A tryptophan, with its broad, flat indole ring, is the landmark of the site explored here. The target is a bacterial pyridoxamine 5'-phosphate oxidase N-terminal domain-containing protein, and the design is a 76-residue minibinder.

Target sequence: MVSISAPVQTLLGTDAVAHCWTMNKNGTPQVSVVWVIAQGDEILFGTDAHSQKALNLRRDPKVVLSIKDTERNERGYQRHLVIRGTARIEVGPDPALMDQLARKYTGLTHHPLALRDSPTCAVVRVTIDRISGVGPWIDEIDLTESLERVPQLS

Starting binder: KRFFLSPEEKEKIIRTAEQLADGFDSEDYMLAMLVLFRKKLPKEEFERFYDEVFKGPNPDFTPEEILPRIKKFLNR

In silico complex, binder last:
């Protein structure tokens, strides 16, 4: 069981959008943008139950969320969080969650999409299987040992 | 402190909004545009942007509907 650490909680508490990767029936990836929030040790986002990402996740619940941080590490590599997880989908309106997401990302008091109140609203709950990327959410490796020479920056 | 967007910044934003309209469905497009403008505008200007671009009876605005409103907002 992978829990959400304090550095991950901090990044998920920002307005950084997540890129959501799901698998199409033909084996190609589908990438979309989602608004995410941490709840306990799960990551939640809303979508339409008939969206391509929802259809994909019903068939194959493997999901990847990628979130870019604004910081770079000491060697100039872009900090980013990668979450590999397993999705569960609950269909039905969830105006409280949708409004919470809208407040987090935009400051609006209610979510602007009709999806908020729709019977086709779907809440996707992601259980974390693995965390990777570059940043304080992992034990950063010493890239100097992996490089024989540090690149000269001009 | 006075806030404004340069003509170059406005043109970059318009080009970005046009490019994303081709690749995103209405849900993704709305989410992306709201975050883009929230990051570019101070709070009071973002609230005006939201009221002028997304206010109305159709909360699932398509890129075809939203893009002209974005252009009108930016050219004021």
């Amino acid at each position: 069981m992978v829990s959400i650490s304090a550095p991950v909680q901090t990044l998920l508490g920002t307005d950084a959008v997540a890129h959501c990767w799901t698998m199409n029936k033909n084996g190609t990836p589908q990438v979309s943008v989602v608004w995410v929030i941490a709840q306990g040790d799960e990551i939640l986002f809303g979508t339409d139950a008939h969206s391509q990402k929802a259809l994909n996740l019903r068939r194959d619940p493997k999901v990847v969320l990628s979130i870019k941080d604004t910081e770079r590490n000491e060697r100039g590599y872009q900090r980013h969080l990668v979450i590999r997880g397993t999705a569960r989908i609950e269909v039905g309106p969830d105006p409280a969650l949708m409004d919470q997401l809208a407040r987090k990302y935009t400051g609006l008091t209610h979510h602007p999409l009709a999806l908020r109140d729709s019977p086709t609203c779907a809440v996707v709950r992601v259980t974390i299987d693995r965390i990777s990327g570059v940043g304080p959410w992992i034990d950063e490796i010493d890239l100097t040992e992996s490089l024989e020479r540090v690149p000269q920056l001009s | 402190k006075r806030f404004f967007l340069s003509p170059e910044e406005k043109e970059k934003i318009i080009r970005t909004a046009e490019q994303l309209a081709d690749g995103f469905d209405s849900e993704d497009y709305m989410l992306a545009m709201l975050v883009l403008f929230r990051k570019k505008l101070p709070k009071e200007e973002f609230e005006r942007f939201y009221d002028e671009v997304f206010k109305g009876p159709n909360p699932d605005f398509t890129p075809e509907e939203i893009l002209p409103r974005i252009k009108k907002f930016l050219n004021r």

All structures and effects on binding here are computed, and none has been tested in the lab. Mutations are always in the binder, and each variant is built on and compared with the best design so far, called the reference.

Q: The starting binder has no reliable placement on the target, so Lys39 in helix 2 and Glu47 in helix 3 have no assignable contacts. What does p.Lys39Arg/p.Glu47Leu do?

A: It is predicted to be beneficial and becomes the reference. Arg39 forms a salt bridge with target Asp15 and hydrogen-bonds to its backbone, while Leu47 grazes target Leu108. The charge pair may anchor the binder, though either mutation could contribute.

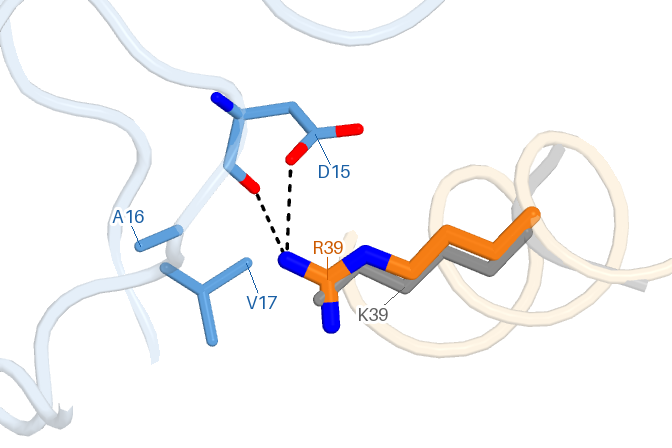
The p.Lys39Arg site with target Asp15, Ala16 and Val17, showing the old side chain in gray, the new in orange and target residues in blue. The close-ups each come from a single predicted structure, whose polar contacts are dashed; the text counts only contacts that most of the models share.

Q: Val35 in helix 2 rests against target Val17, Trp35 and Tyr105, while the binder's Asp22 and Ile70 make no lasting contact. How does p.Asp22Lys/p.Val35Pro/p.Ile70Val fare?

A: This variant is expected to be a stronger binder and is carried forward. Pro35 keeps the two aromatic partners, and the other new residues stay off the target. Binder Met30, Leu31 and Leu34 gain target Pro112, Val33 and Thr106, respectively, while binder Glu27 and Asp28 release target Thr47 and Lys53. Helix 2 seems to resettle, trading polar contacts for packing.

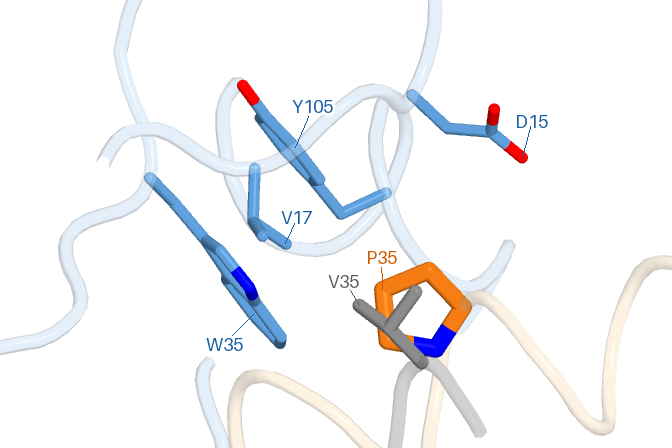
The p.Val35Pro site with target Asp15, Val17, Trp35 and Tyr105.

Q: In helix 2, Glu27 touches target Leu113 and Arg38 touches target Thr106. Leu31 nestles among target Val33, Trp35 and Leu113, with a backbone hydrogen bond to Trp35. What about p.Glu27Asp/p.Leu31Lys/p.Arg38Met?

A: It is predicted to be strongly deleterious, and no dependable complex emerges. Putting a charged lysine among nonpolar side chains is a likely cause.

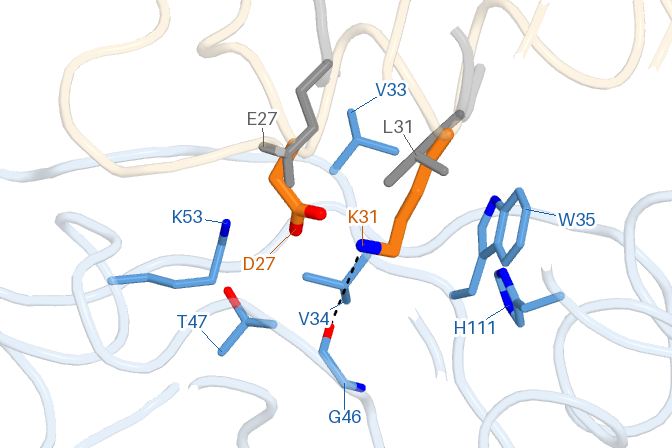
Mutations p.Glu27Asp/p.Leu31Lys amid target residues including Val33, Trp35 and Lys53.

Q: Binder Met30 lies against target Pro112 and Leu113, and Pro35 against target Trp35 and Tyr105. What follows from p.Met30Ala/p.Pro35Asp?

A: A much weaker binder is expected, with no clear placement. Alanine probably gives up packing, and aspartate is a poor match for aromatic faces.

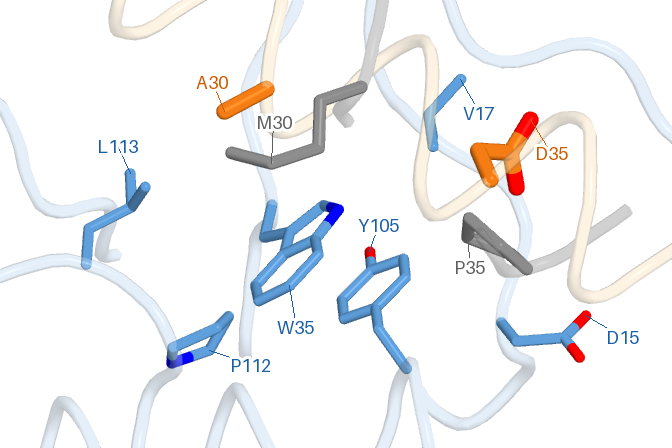
Mutations p.Met30Ala/p.Pro35Asp with target Trp35, Tyr105, Pro112 and Leu113.

Q: Binder Leu31 and Pro35 both touch the target's Trp35. How does p.Leu31Glu/p.Pro35Gln do?

A: The pair is predicted to be very harmful. The binder has no settled position, plausibly because burying polar groups here costs them their water with little in return.

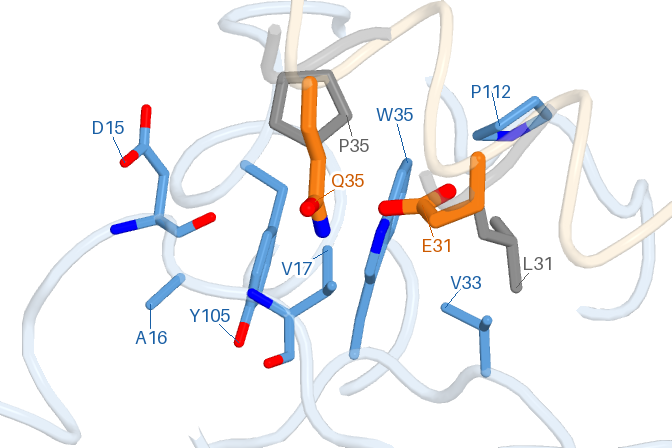
Variant p.Leu31Glu/p.Pro35Gln laid onto the earlier pose, near target Val33, Trp35 and Tyr105.

Q: Binder Glu27 leans on target Leu113, while Pro68 in helix 4 has no target partner. What does p.Glu27Arg/p.Pro68Glu bring?

A: It is predicted to be helpful, and both mutations stay. Arg27 still meets Leu113 and Glu68 makes no contact, so the contacts do not explain the gain. Removing a proline might steady helix 4.

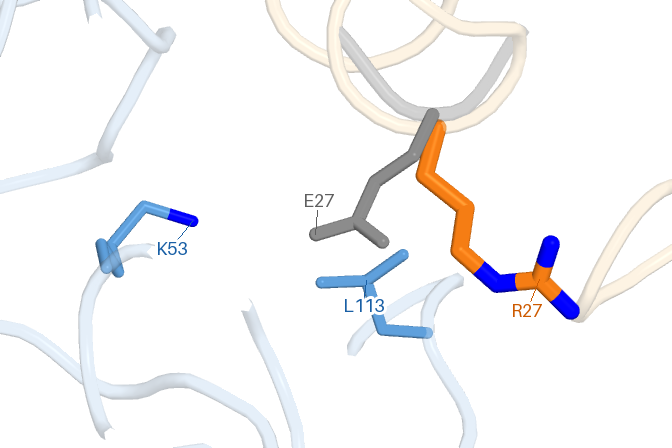
The p.Glu27Arg site with target Lys53 and Leu113.

Q: Neither Thr16 in helix 1 nor Leu41 in a loop engages the target. What happens with p.Thr16Gln/p.Leu41Ala?

A: The result is expected to be a stronger binder and takes over as the reference. Both positions remain off the interface, while binder Met30 loses target Leu113 and binder Leu34 loses target Trp35. None of this accounts for the improvement.

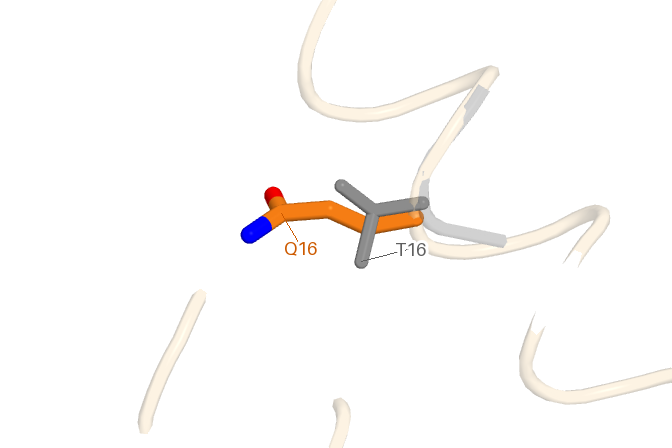
The p.Thr16Gln site, with no target residue close enough to draw.

Q: Tyr50 in helix 3 covers target Leu108 and Pro112, whereas binder Asp25 and Glu45 lack stable contacts. What of p.Asp25Asn/p.Glu45Asp/p.Tyr50Val?

A: Together they are predicted to be highly deleterious, leaving no trustworthy pose. Valine may be too short to span the surface that tyrosine covers.

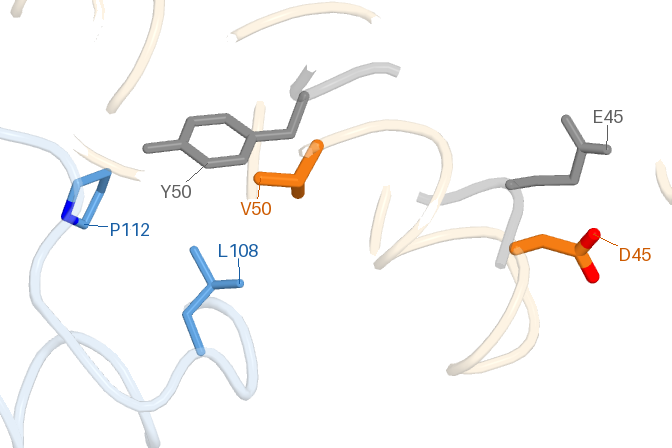
Mutations p.Glu45Asp/p.Tyr50Val with target Leu108 and Pro112.

Q: Lys12 and Gly23, both in helix 1, have no regular target partners. How does p.Lys12Glu/p.Gly23Gln compare?

A: It is predicted to be beneficial and becomes the reference. Neither new residue engages the target, though binder Pro35 now reaches target Asp15. Glutamine suits a helix better than glycine does, so the effect may be indirect.

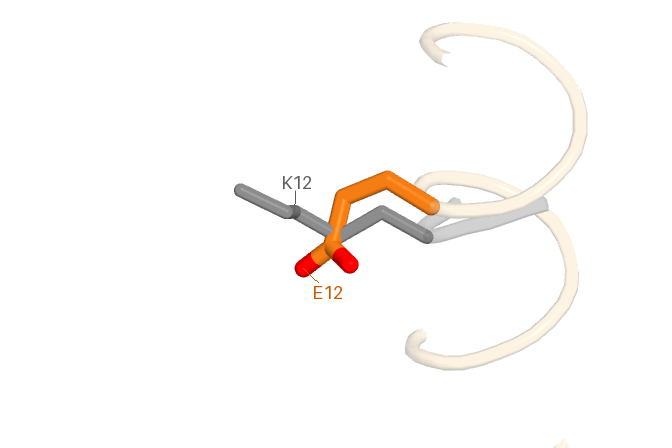
The p.Lys12Glu site, with no target residue in range.

Q: Binder Arg27 and Leu31 share target Leu113, and Leu31 also meets target Val33 and Trp35. What does p.Arg27Ile/p.Leu31Gly do?

A: This is expected to be a far weaker binder, and it cannot be placed reliably. Glycine likely leaves a hole in the interface and loosens helix 2.

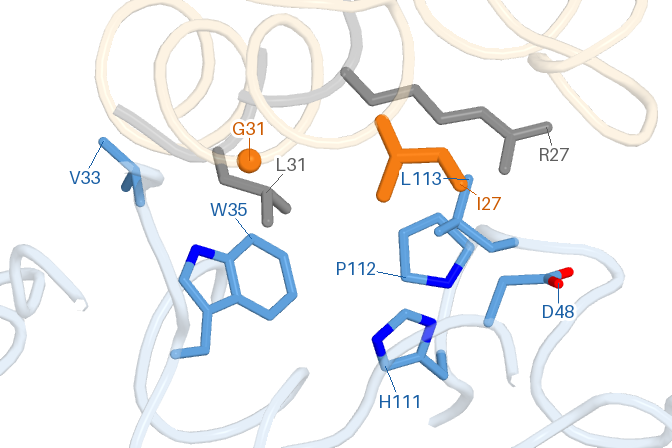
Mutations p.Arg27Ile/p.Leu31Gly with target Val33, Trp35, Asp48 and Leu113.

Q: Pro57, in a binder loop, sits against target Pro112 and Ala114, while Glu45 has no partner. How about p.Glu45Asp/p.Pro57Val?

A: The change is predicted to be harmful. Val57 holds no contact, and neighboring Asn58 loses its hydrogen bonds to the target backbone, although binder Met30 regains target Leu113. Proline's rigidity probably keeps this loop aligned.

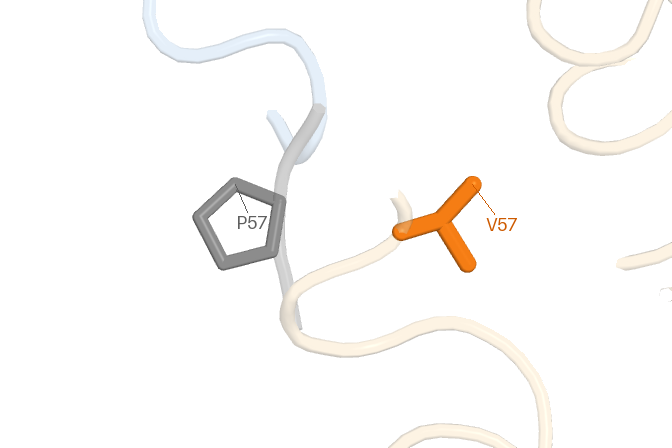
The p.Pro57Val site, with the old binder laid onto the new pose and no target residue near enough to draw.

Q: Lys72 and Asn75 in helix 4 lie outside the interface. What comes of p.Lys72Ala/p.Asn75Ala?

A: It is predicted to be neutral, so the reference stands. The alanines make no contact, and binder Pro35 loses target Asp15, suggesting that this contact matters little.

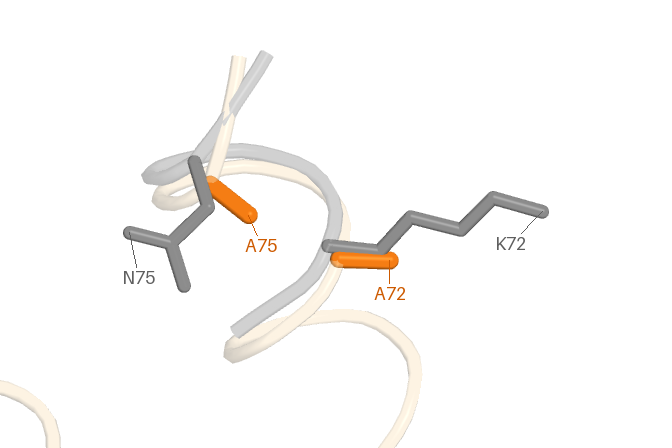
Mutations p.Lys72Ala/p.Asn75Ala, with no target residue in range.

Q: Glu18 in helix 1 and Glu64 in helix 4 make no lasting target contact. And p.Glu18Asp/p.Glu64Gln?

A: These mutations are predicted to be harmless but bring no gain, and are not kept. Both are conservative and remain off the interface, which may explain the result.

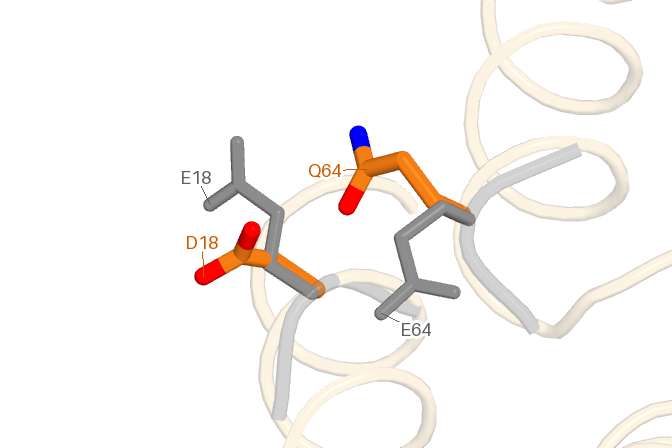
Mutations p.Glu18Asp/p.Glu64Gln, with no target residue close enough to draw.

Q: Binder Leu31 sits beside target Trp35, and binder Tyr50 spans target Leu108 and Pro112. How does p.Leu31Met/p.Tyr50Gln fare?

A: A much weaker binder is expected. Met31 keeps leucine's contacts and adds target His111, but Gln50 only brushes Pro112. Other contacts shift, with binder Leu34 losing target Thr106. Loss of the aromatic ring looks the likelier cause, though methionine may share the blame.

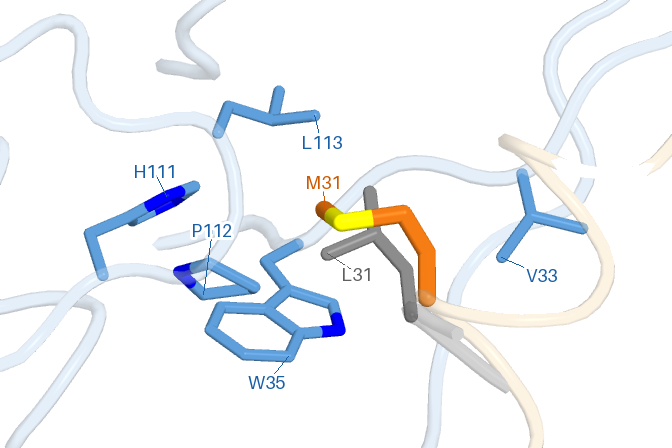
The p.Leu31Met site with target Val33, Trp35, His111 and Leu113.

Q: Binder Leu31 touches target Trp35, Arg39 pairs with target Asp15, and Leu47 skims target Leu108. What does p.Leu31Asp/p.Arg39Asp/p.Leu47Val do?

A: It is predicted to be severely deleterious, with no credible bound arrangement. Asp31 would bury a charge, and Asp39 would probably repel the target's Asp15.

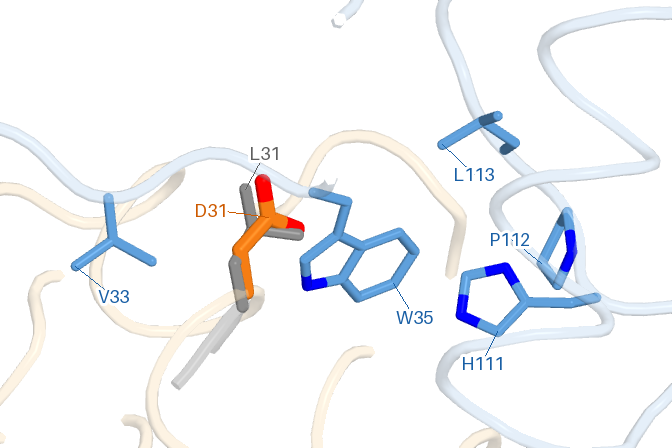
The p.Leu31Asp site with target Val33, Trp35 and Leu113.

Q: Binder Asn58 hydrogen-bonds to the backbone of target Pro112 and Leu113, while Arg39 makes the salt bridge to target Asp15. What about p.Arg39Leu/p.Asn58Leu?

A: The pair is predicted to be very harmful. Neither leucine holds a contact, and target Leu108 now meets binder Leu47 instead of Tyr50. Leucine offers neither a charge nor side-chain hydrogen bonds, which likely explains the loss.

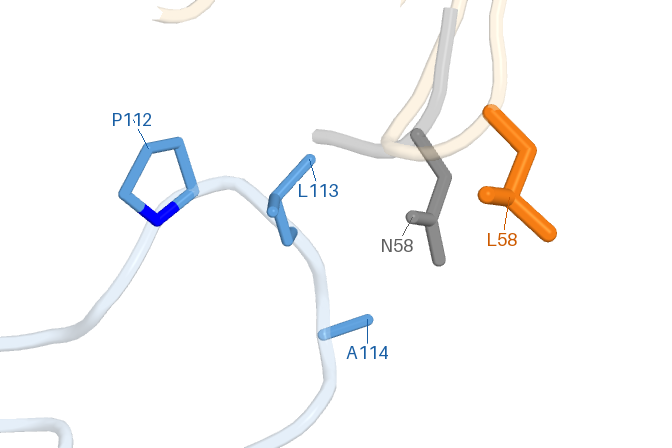
The p.Asn58Leu site with target Pro112, Leu113 and Ala114.

Q: Binder Pro35 contacts target Asp15, Trp35 and Tyr105, and Tyr50 contacts target Leu108 and Pro112. What follows from p.Pro35Val/p.Tyr50Val?

A: It is expected to be a far weaker binder. Val35 trades Asp15 for target Val17, and Val50 reaches only Leu108. Salt bridges form to target Asp48 and Lys53, but binder Met30 loses target Pro112 and binder Leu31 loses target Val33. The new charge pairs apparently cannot replace that packing.

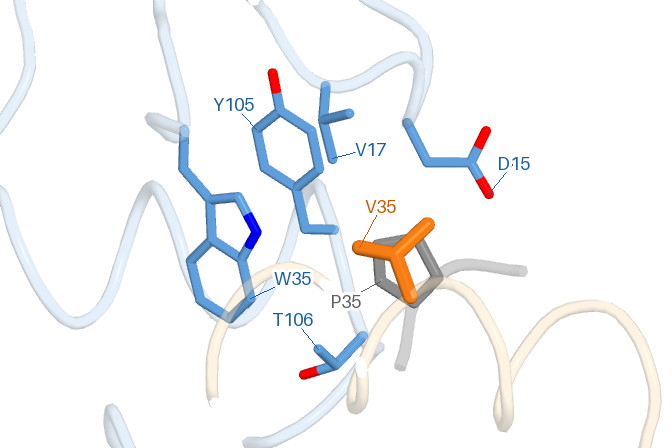
The p.Pro35Val site with target Asp15, Val17, Trp35 and Tyr105.

Q: Binder Leu31 fits among target Val33, Trp35 and Leu113, and Leu34 lies on target Thr106 and Pro112. How does p.Leu31Ile/p.Leu34Ile do?

A: It is predicted to be strongly deleterious. Both isoleucines keep those partners and add others, but binder Phe24, Phe46 and Pro57 lose target His19, Leu108 and Ala114, respectively. Branching close to the backbone may shift helix 2 and loosen the interface's edges.

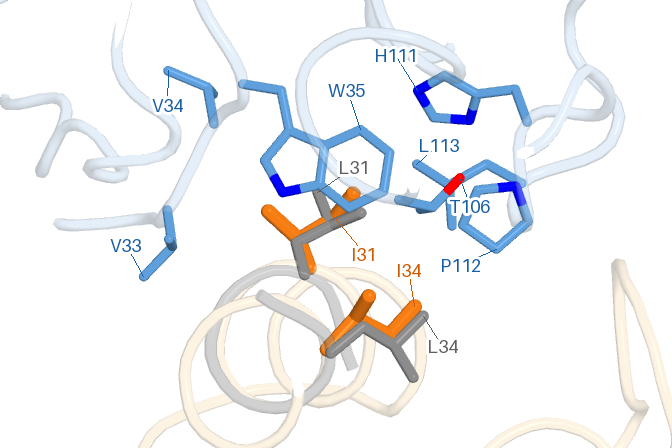
Mutations p.Leu31Ile/p.Leu34Ile with target Val33, Val34, Trp35, Thr106 and Pro112.

The best design overall carries p.Lys12Glu/p.Thr16Gln/p.Asp22Lys/p.Gly23Gln/p.Glu27Arg/p.Val35Pro/p.Lys39Arg/p.Leu41Ala/p.Glu47Leu/p.Pro68Glu/p.Ile70Val. It is expected to be a far stronger binder than the start, and its interface is modeled with confidence.

Final binder: KRFFLSPEEKEEIIRQAEQLAKQFDSRDYMLAMLPLFRRKAPKEEFLRFYDEVFKGPNPDFTPEEILERVKKFLNR

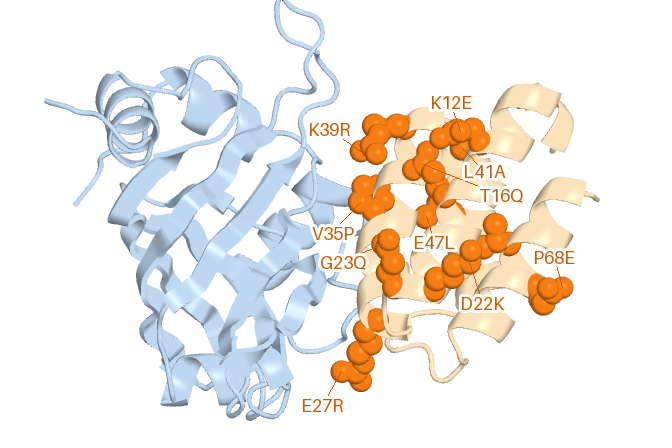
The final complex, with the target pale blue, the binder pale orange and side chains that differ from the start as orange spheres.

For this target, the predictions favor a nonpolar center on binder helix 2: Leu31 against target Val33, Trp35 and Leu113, Pro35 against target Trp35 and Tyr105, and Met30 and Leu34 on target Pro112. Around it, they favor a large aromatic residue at binder position 50, spanning target Leu108 and Pro112, and an arginine at 39, facing target Asp15. The binder's rigid Pro57 and polar Asn58 appear to secure the target loop from Pro112 to Ala114. Binder Phe24 and Phe46 add packing, though neither is varied here.

The predictions disfavor charge or glycine at binder position 31, polar residues at 35, smaller side chains at 50, and removal of the polar anchors at 39 and 58. Even isoleucines at 31 and 34 fare poorly, so shape seems to matter alongside hydrophobicity. Because every variant combines mutations, each of these preferences remains an inference.